Scientist: The target is a WapI family immunity protein from Gammaproteobacteria, or possibly one domain of it: MLFEVGVSNSEKLKIEIIGYEREATGEYYDDNWLSVKVSLSFGGFQGVFSAAFLTRDFHSFLPQLEQLYKSLKGTIKFETLEQQLEFTLTGDGKGNIELAGEAMDEAGPANLLKFYSSFDQTYLPSSISQLTKLCGKYPERGAL

The starting design is a 72-residue minibinder: MEILDVQAKDKAEARSAVKKYLRSKGEKGLFLIPLRVIDKEGDITLYDANVKIYDENGNQLRVVKLLVIMRQ

What is the site like?

Colleague: It combines acidic target residues, including E21, E27, D30, E82 and E106, with aromatic and aliphatic ones such as Y29, W33 and L81. The binder faces it with its first helix and its second and third strands. Every structure and effect on binding here is computed, not measured.

Scientist: The first round makes P34I and K40E in the binder's second strand. P34 rests on target L81, and K40 forms a salt bridge with target E106. What happens?

Colleague: The model sees little difference, so the starting sequence remains our working design. I34 lies against target E82, while E40 puts a negative charge beside E106. That looks unfavorable, but either it costs little or I34 offsets it.

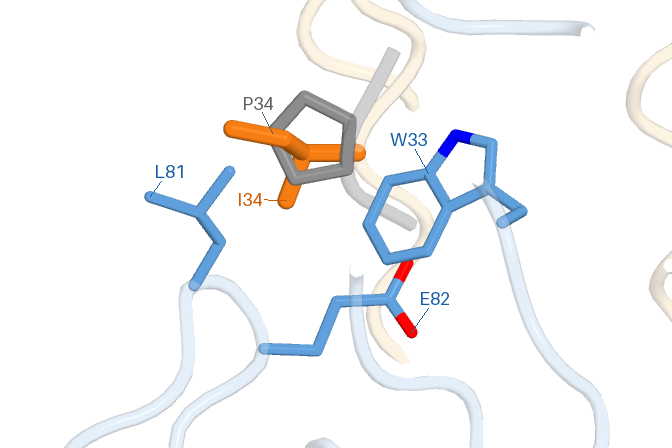
P34I with target W33, L81 and E82; in close-ups the old side chain is gray, the new one orange and target residues blue. Each close-up shows one of several predicted models, with close polar atoms joined by dashes; a bond that most other predictions lack is treated as absent in the text.

Scientist: Next come A12R, L35K and R36H. Helix residue A12 touches target E21, L35 has a backbone hydrogen bond to target E82, and R36 hydrogen-bonds to target Q83.

Colleague: This variant is less likely to bind, by the model, and is dropped. It has no reliable placement on the target, so there are no new contacts to interpret and no single mutation to blame.

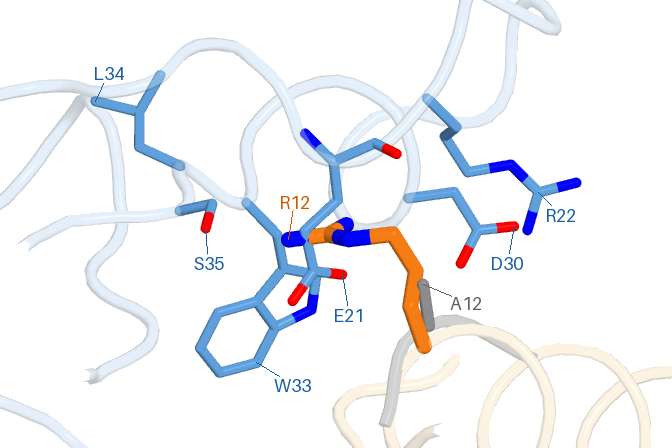
A12R, laid onto the earlier pose, with target E21, R22, D30 and W33 among the residues drawn.

Scientist: What about R15Y? That helix arginine forms salt bridges with target E21 and E82 and leans on target W33.

Colleague: It is expected to hurt, so R15 stays. The binding pose becomes uncertain. Tyrosine could lie against a tryptophan, but it presumably cannot replace a positive charge held between glutamates.

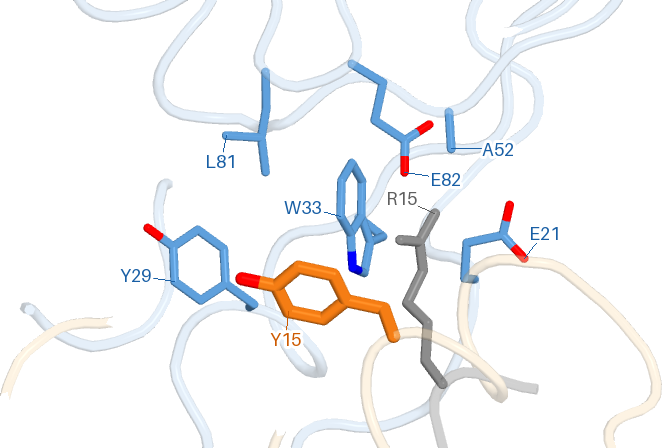
R15Y with target residues including E21, W33 and E82.

Scientist: And K11R, in the same helix? The lysine pairs with target E82.

Colleague: By the model, binding becomes less likely, and we keep K11. No dependable pose emerges. The charge is preserved, so perhaps arginine's broader tip fits poorly here.

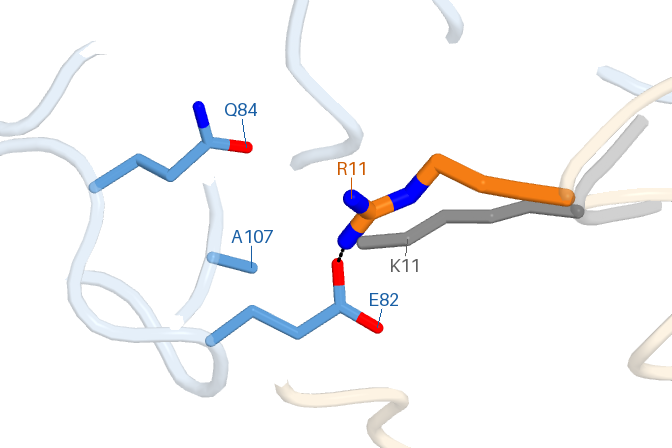
K11R with target E82, Q84 and A107.

Scientist: Now R23I, L35E and R36H. Helix residue R23 has a salt bridge to target E27, while L35 and R36 hydrogen-bond to target E82 and Q83, respectively.

Colleague: Together they are expected to hurt and are set aside. The model cannot settle on a complex. Removing arginines and adding a glutamate plausibly suits this acidic surface badly, though the individual effects are unknown.

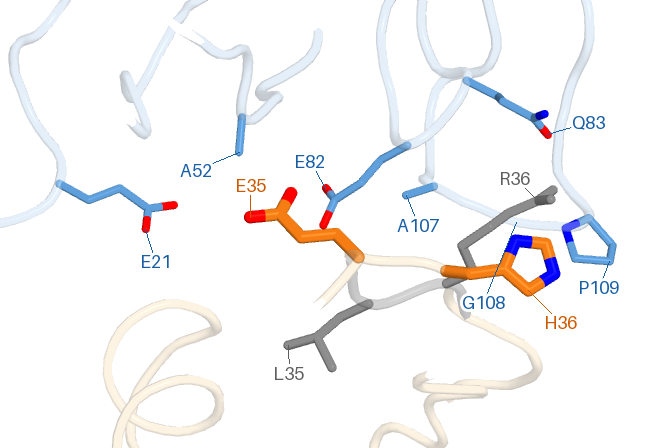
R36H and L35E, laid onto the earlier pose, with target residues including E82, Q83 and A107.

Scientist: How do L32K and Y54F fare? Binder L32 nestles against target Y29, W33 and L81, and Y54, in the third strand, also touches Y29.

Colleague: The pair is less likely to bind, by the model, and the working design stands. Its placement is unclear. I suspect the charge introduced into a hydrophobic patch, but the lost tyrosine hydroxyl could matter too.

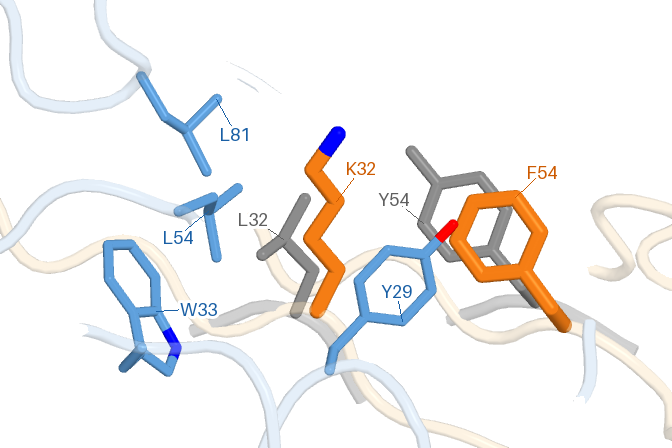
L32K and Y54F with target Y29, W33, L54 and L81.

Scientist: Then D48S and Y54M, both in the third strand. D48 has no consistent target contact, and Y54 lies against target Y29.

Colleague: These are expected to help, and both enter the working design. M54 still touches Y29, and S48 makes no lasting contact. Flexible methionine may fit the ring more comfortably, or shedding a negative charge may suit an acidic target. This round cannot separate those ideas.

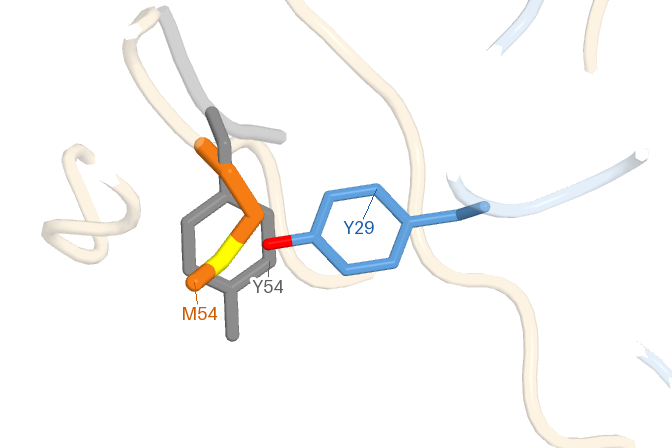
Y54M with target Y29.

Scientist: Suppose we add L30H, in the second strand, and M54F. Both existing side chains touch target Y29.

Colleague: The model makes that combination less likely to bind, so neither is retained. H30 touches target L144 instead, F54 stays on Y29, and binder L32 loses touch with target W33. Introducing both rings may disturb the fit around Y29.

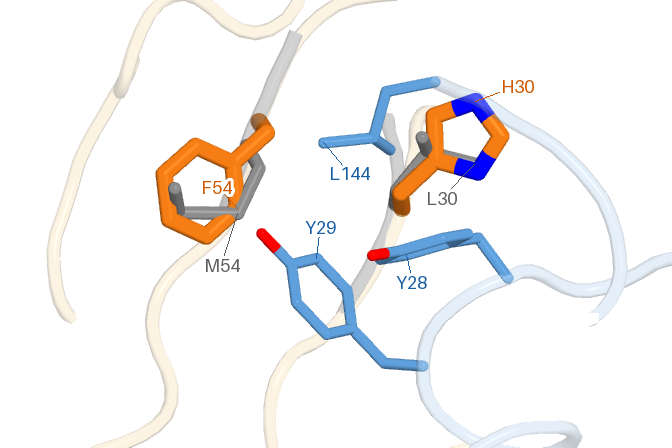
L30H and M54F with target Y28, Y29 and L144.

Scientist: Back in the helix, what does K19T do? The lysine forms a salt bridge with target D30 and sits near the positively charged target R22.

Colleague: It is expected to help greatly and joins the working design. T19 rests against target E27 and hydrogen-bonds to D30. The likely benefit is keeping a polar link to D30 without repelling R22. Binder L32 again loses its W33 contact, so that contact seems dispensable.

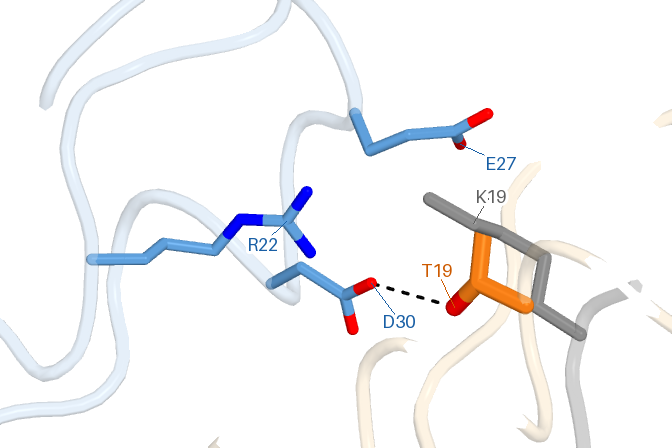
K19T with target R22, E27 and D30.

Scientist: The next round pairs R15K with L35W. R15 bridges target E21 and E82 beside target W33, and L35's backbone bonds to E82.

Colleague: Binding is far less likely, by the model, and both are rejected. There is no trustworthy pose. Lysine may lack arginine's reach and flat, stackable tip, or tryptophan may crowd the strand.

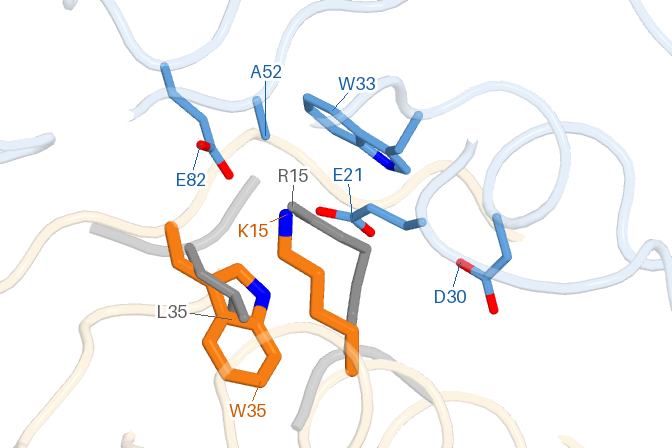
R15K and L35W, laid onto the earlier pose, with target residues including E21, W33 and E82.

Scientist: What of L32K with P34V? Binder L32 now touches target Y29, L54 and L81, and P34 touches L81.

Colleague: They are expected to hurt badly, so we leave them out. K32 keeps Y29 and L81 but loses target L54, while V34 touches L81 and E82. Putting a charge among nonpolar side chains is the likelier cost, although valine's share is unresolved.

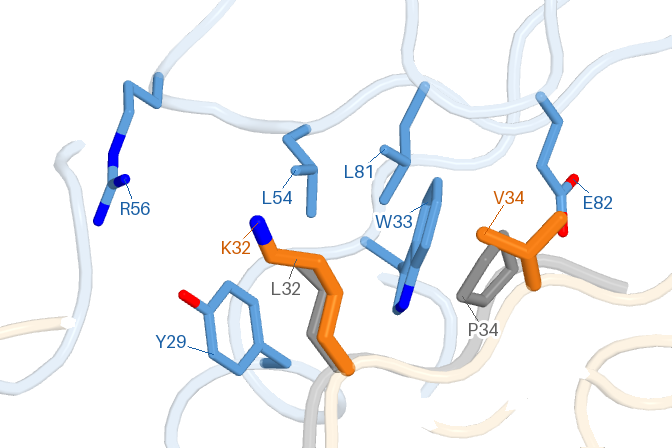
L32K and P34V with target residues including Y29, L54, L81 and E82.

Scientist: And N50E, at a third-strand position with no regular target contact?

Colleague: The predicted chance of binding hardly moves, and N50 stays. The glutamate finds no partner either, which probably explains the indifference.

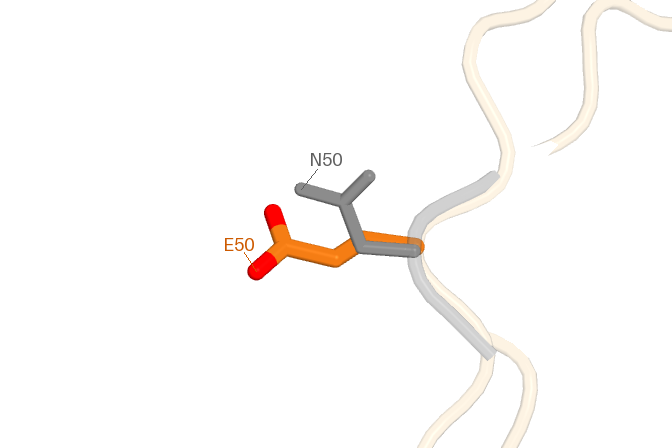
N50E, with no target residue close enough to be drawn.

Scientist: Now A12L and V37I. A12 touches target E21. V37, in the second strand, lies against target E106 and shares a backbone hydrogen bond with target A107.

Colleague: That variant is less likely to bind, by the model, and is discarded. L12 keeps E21 and adds contact with target R22, including a backbone hydrogen bond. I37 preserves valine's interactions. The contacts don't explain the decline, though extra bulk might.

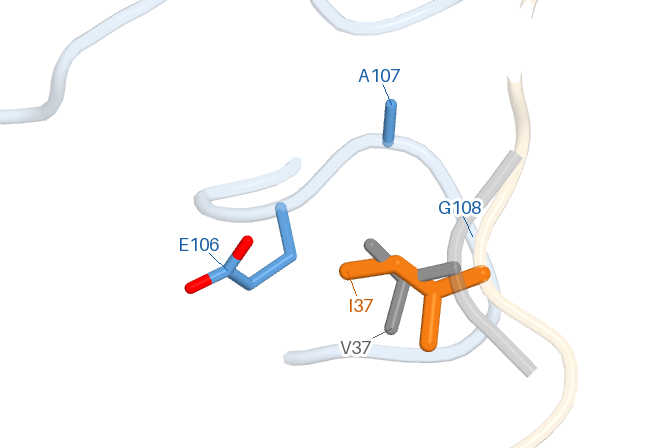
V37I with target E106, A107 and G108.

Scientist: Consider I33S, L35H and E56V. Strand residue I33 only grazes target D30, W33 and E82. L35 has its backbone bond to E82, and loop residue E56 brushes target L144.

Colleague: The set is expected to hurt severely and goes no further. S33 just skims E82, V56 has no stable contact, and H35 touches target P109 without the bond to E82. The strand may have shifted, or losing isoleucine may weaken the binder's own core.

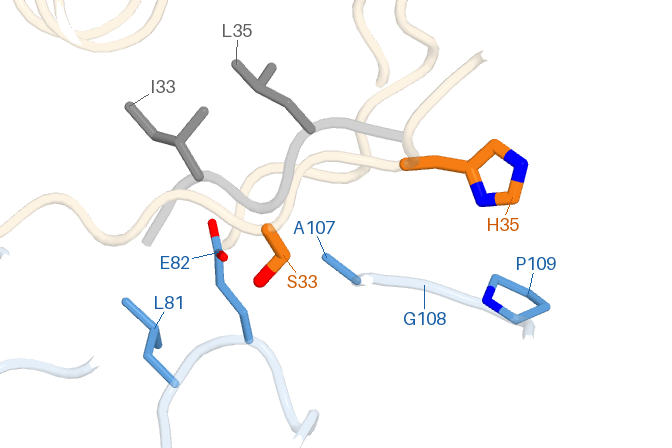
L35H and I33S, with the old binder laid onto the new pose, near target residues including E82 and P109.

Scientist: What does P34I do by itself? The proline still rests on target L81.

Colleague: By the model, binding is about as likely as before, so the working design is unchanged. I34 touches target W33 and E82 as well as L81, but the wider contact brings no evident gain.

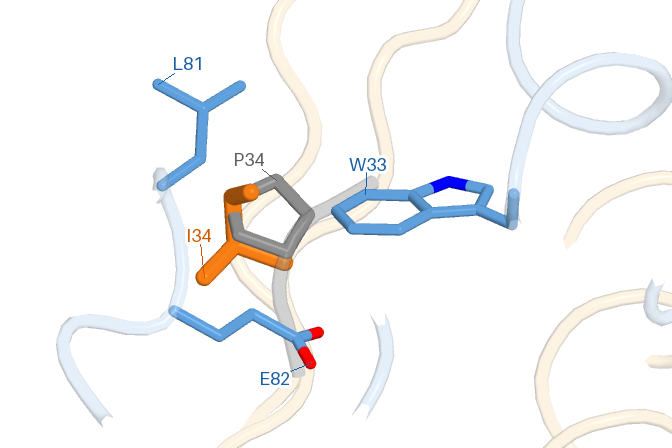
P34I with target W33, L81 and E82.

Scientist: And K20E? That helix lysine has no persistent target contact.

Colleague: It is expected to make little difference and is not adopted this round. E20 is equally unengaged, so reversing the charge probably goes largely unnoticed by the target.

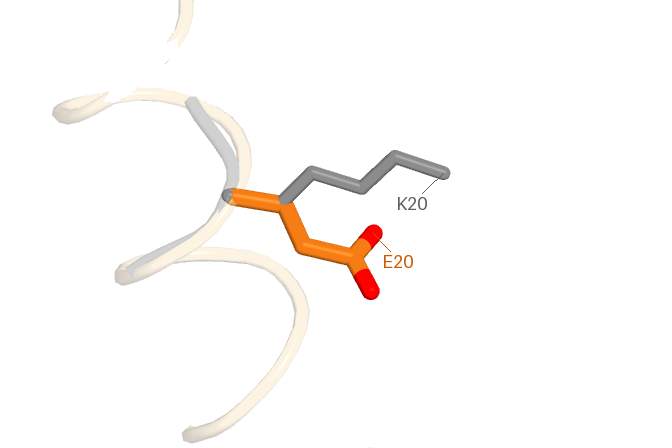
K20E, with no target residue near enough to show.

Scientist: How about L32A, at the leucine touching target Y29, L54 and L81?

Colleague: This single mutation makes binding much less likely, by the model, so L32 stays. The complex can no longer be placed with confidence. Alanine is nonpolar but probably too short to fill the patch. With the lysine variants, that suggests a need for both size and hydrophobicity.

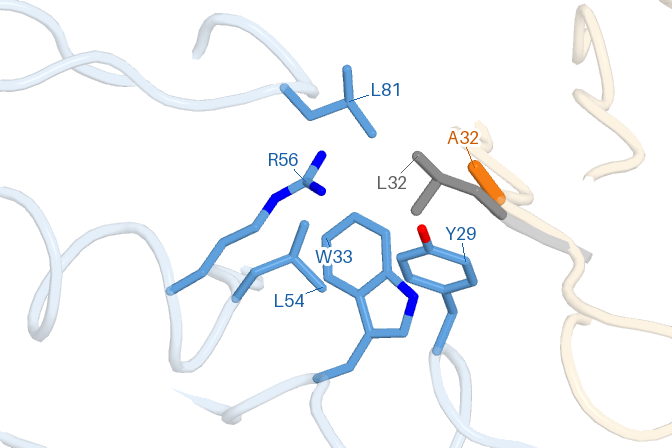
L32A, laid onto the earlier pose, with target residues including Y29, L54 and L81.

Scientist: Take K20E, L30H and P34I together. K20 lacks a steady partner, L30 touches target Y29, and P34 touches target L81.

Colleague: The combination is expected to help, and all three are carried forward. H30 keeps Y29 while reaching target L144, I34 lies on L81, and E20 remains unengaged. Since K20E and P34I were each neutral alone, histidine is a tempting explanation, but it is never tested alone. Its earlier, unfavorable appearance came with F54 and before K19T, so context may matter.

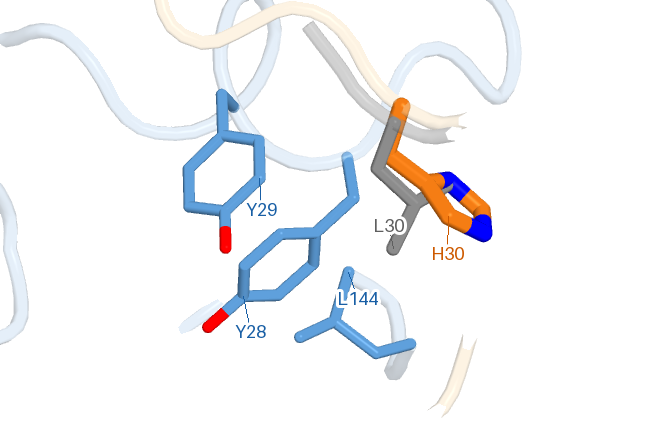
L30H with target Y28, Y29 and L144.

Scientist: Which design comes out best overall?

Colleague: That last one, carrying K19T, K20E, L30H, P34I, D48S and Y54M. Its predicted interface is confident, and by the model it is far more likely to bind than the start: MEILDVQAKDKAEARSAVTEYLRSKGEKGHFLIILRVIDKEGDITLYSANVKIMDENGNQLRVVKLLVIMRQ

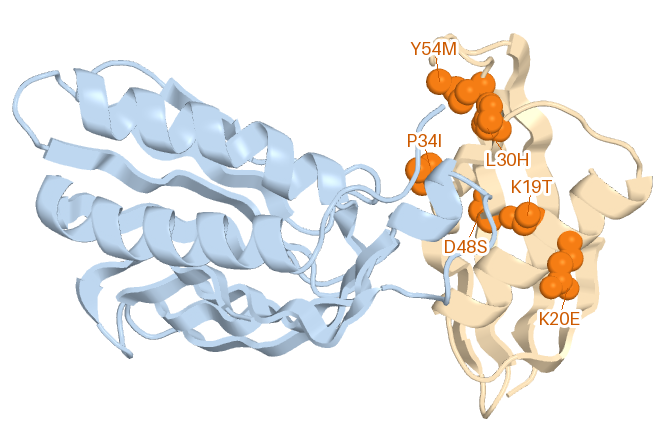
The final complex, with the target pale blue, the binder pale orange and side chains that differ from the start as orange spheres.

Scientist: So what does this target want from a binder?

Colleague: The predictions favor positive charges placed against its glutamates, especially binder K11 at target E82 and binder R15 between target E21 and E82. Binder R23 and K40 also pair with target E27 and E106, though neither is tested alone. At binder position 19, near target R22 and D30, they favor small, neutral threonine over lysine.

They also favor a full-sized hydrophobic residue at binder position 32, where leucine meets target Y29 and L81, supported by H30 and M54 around Y29 and I34 on L81. Binder L35, R36 and V37 hydrogen-bond to target E82, Q83 and A107, and every variant altering them fares worse, though always with other mutations present.

The changes to avoid, by the model, are shrinking or charging binder L32, replacing R15, and assuming that lysine and arginine are interchangeable. Binder positions 20 and 50 tolerate glutamate, and extra contacts alone do not guarantee better predicted binding.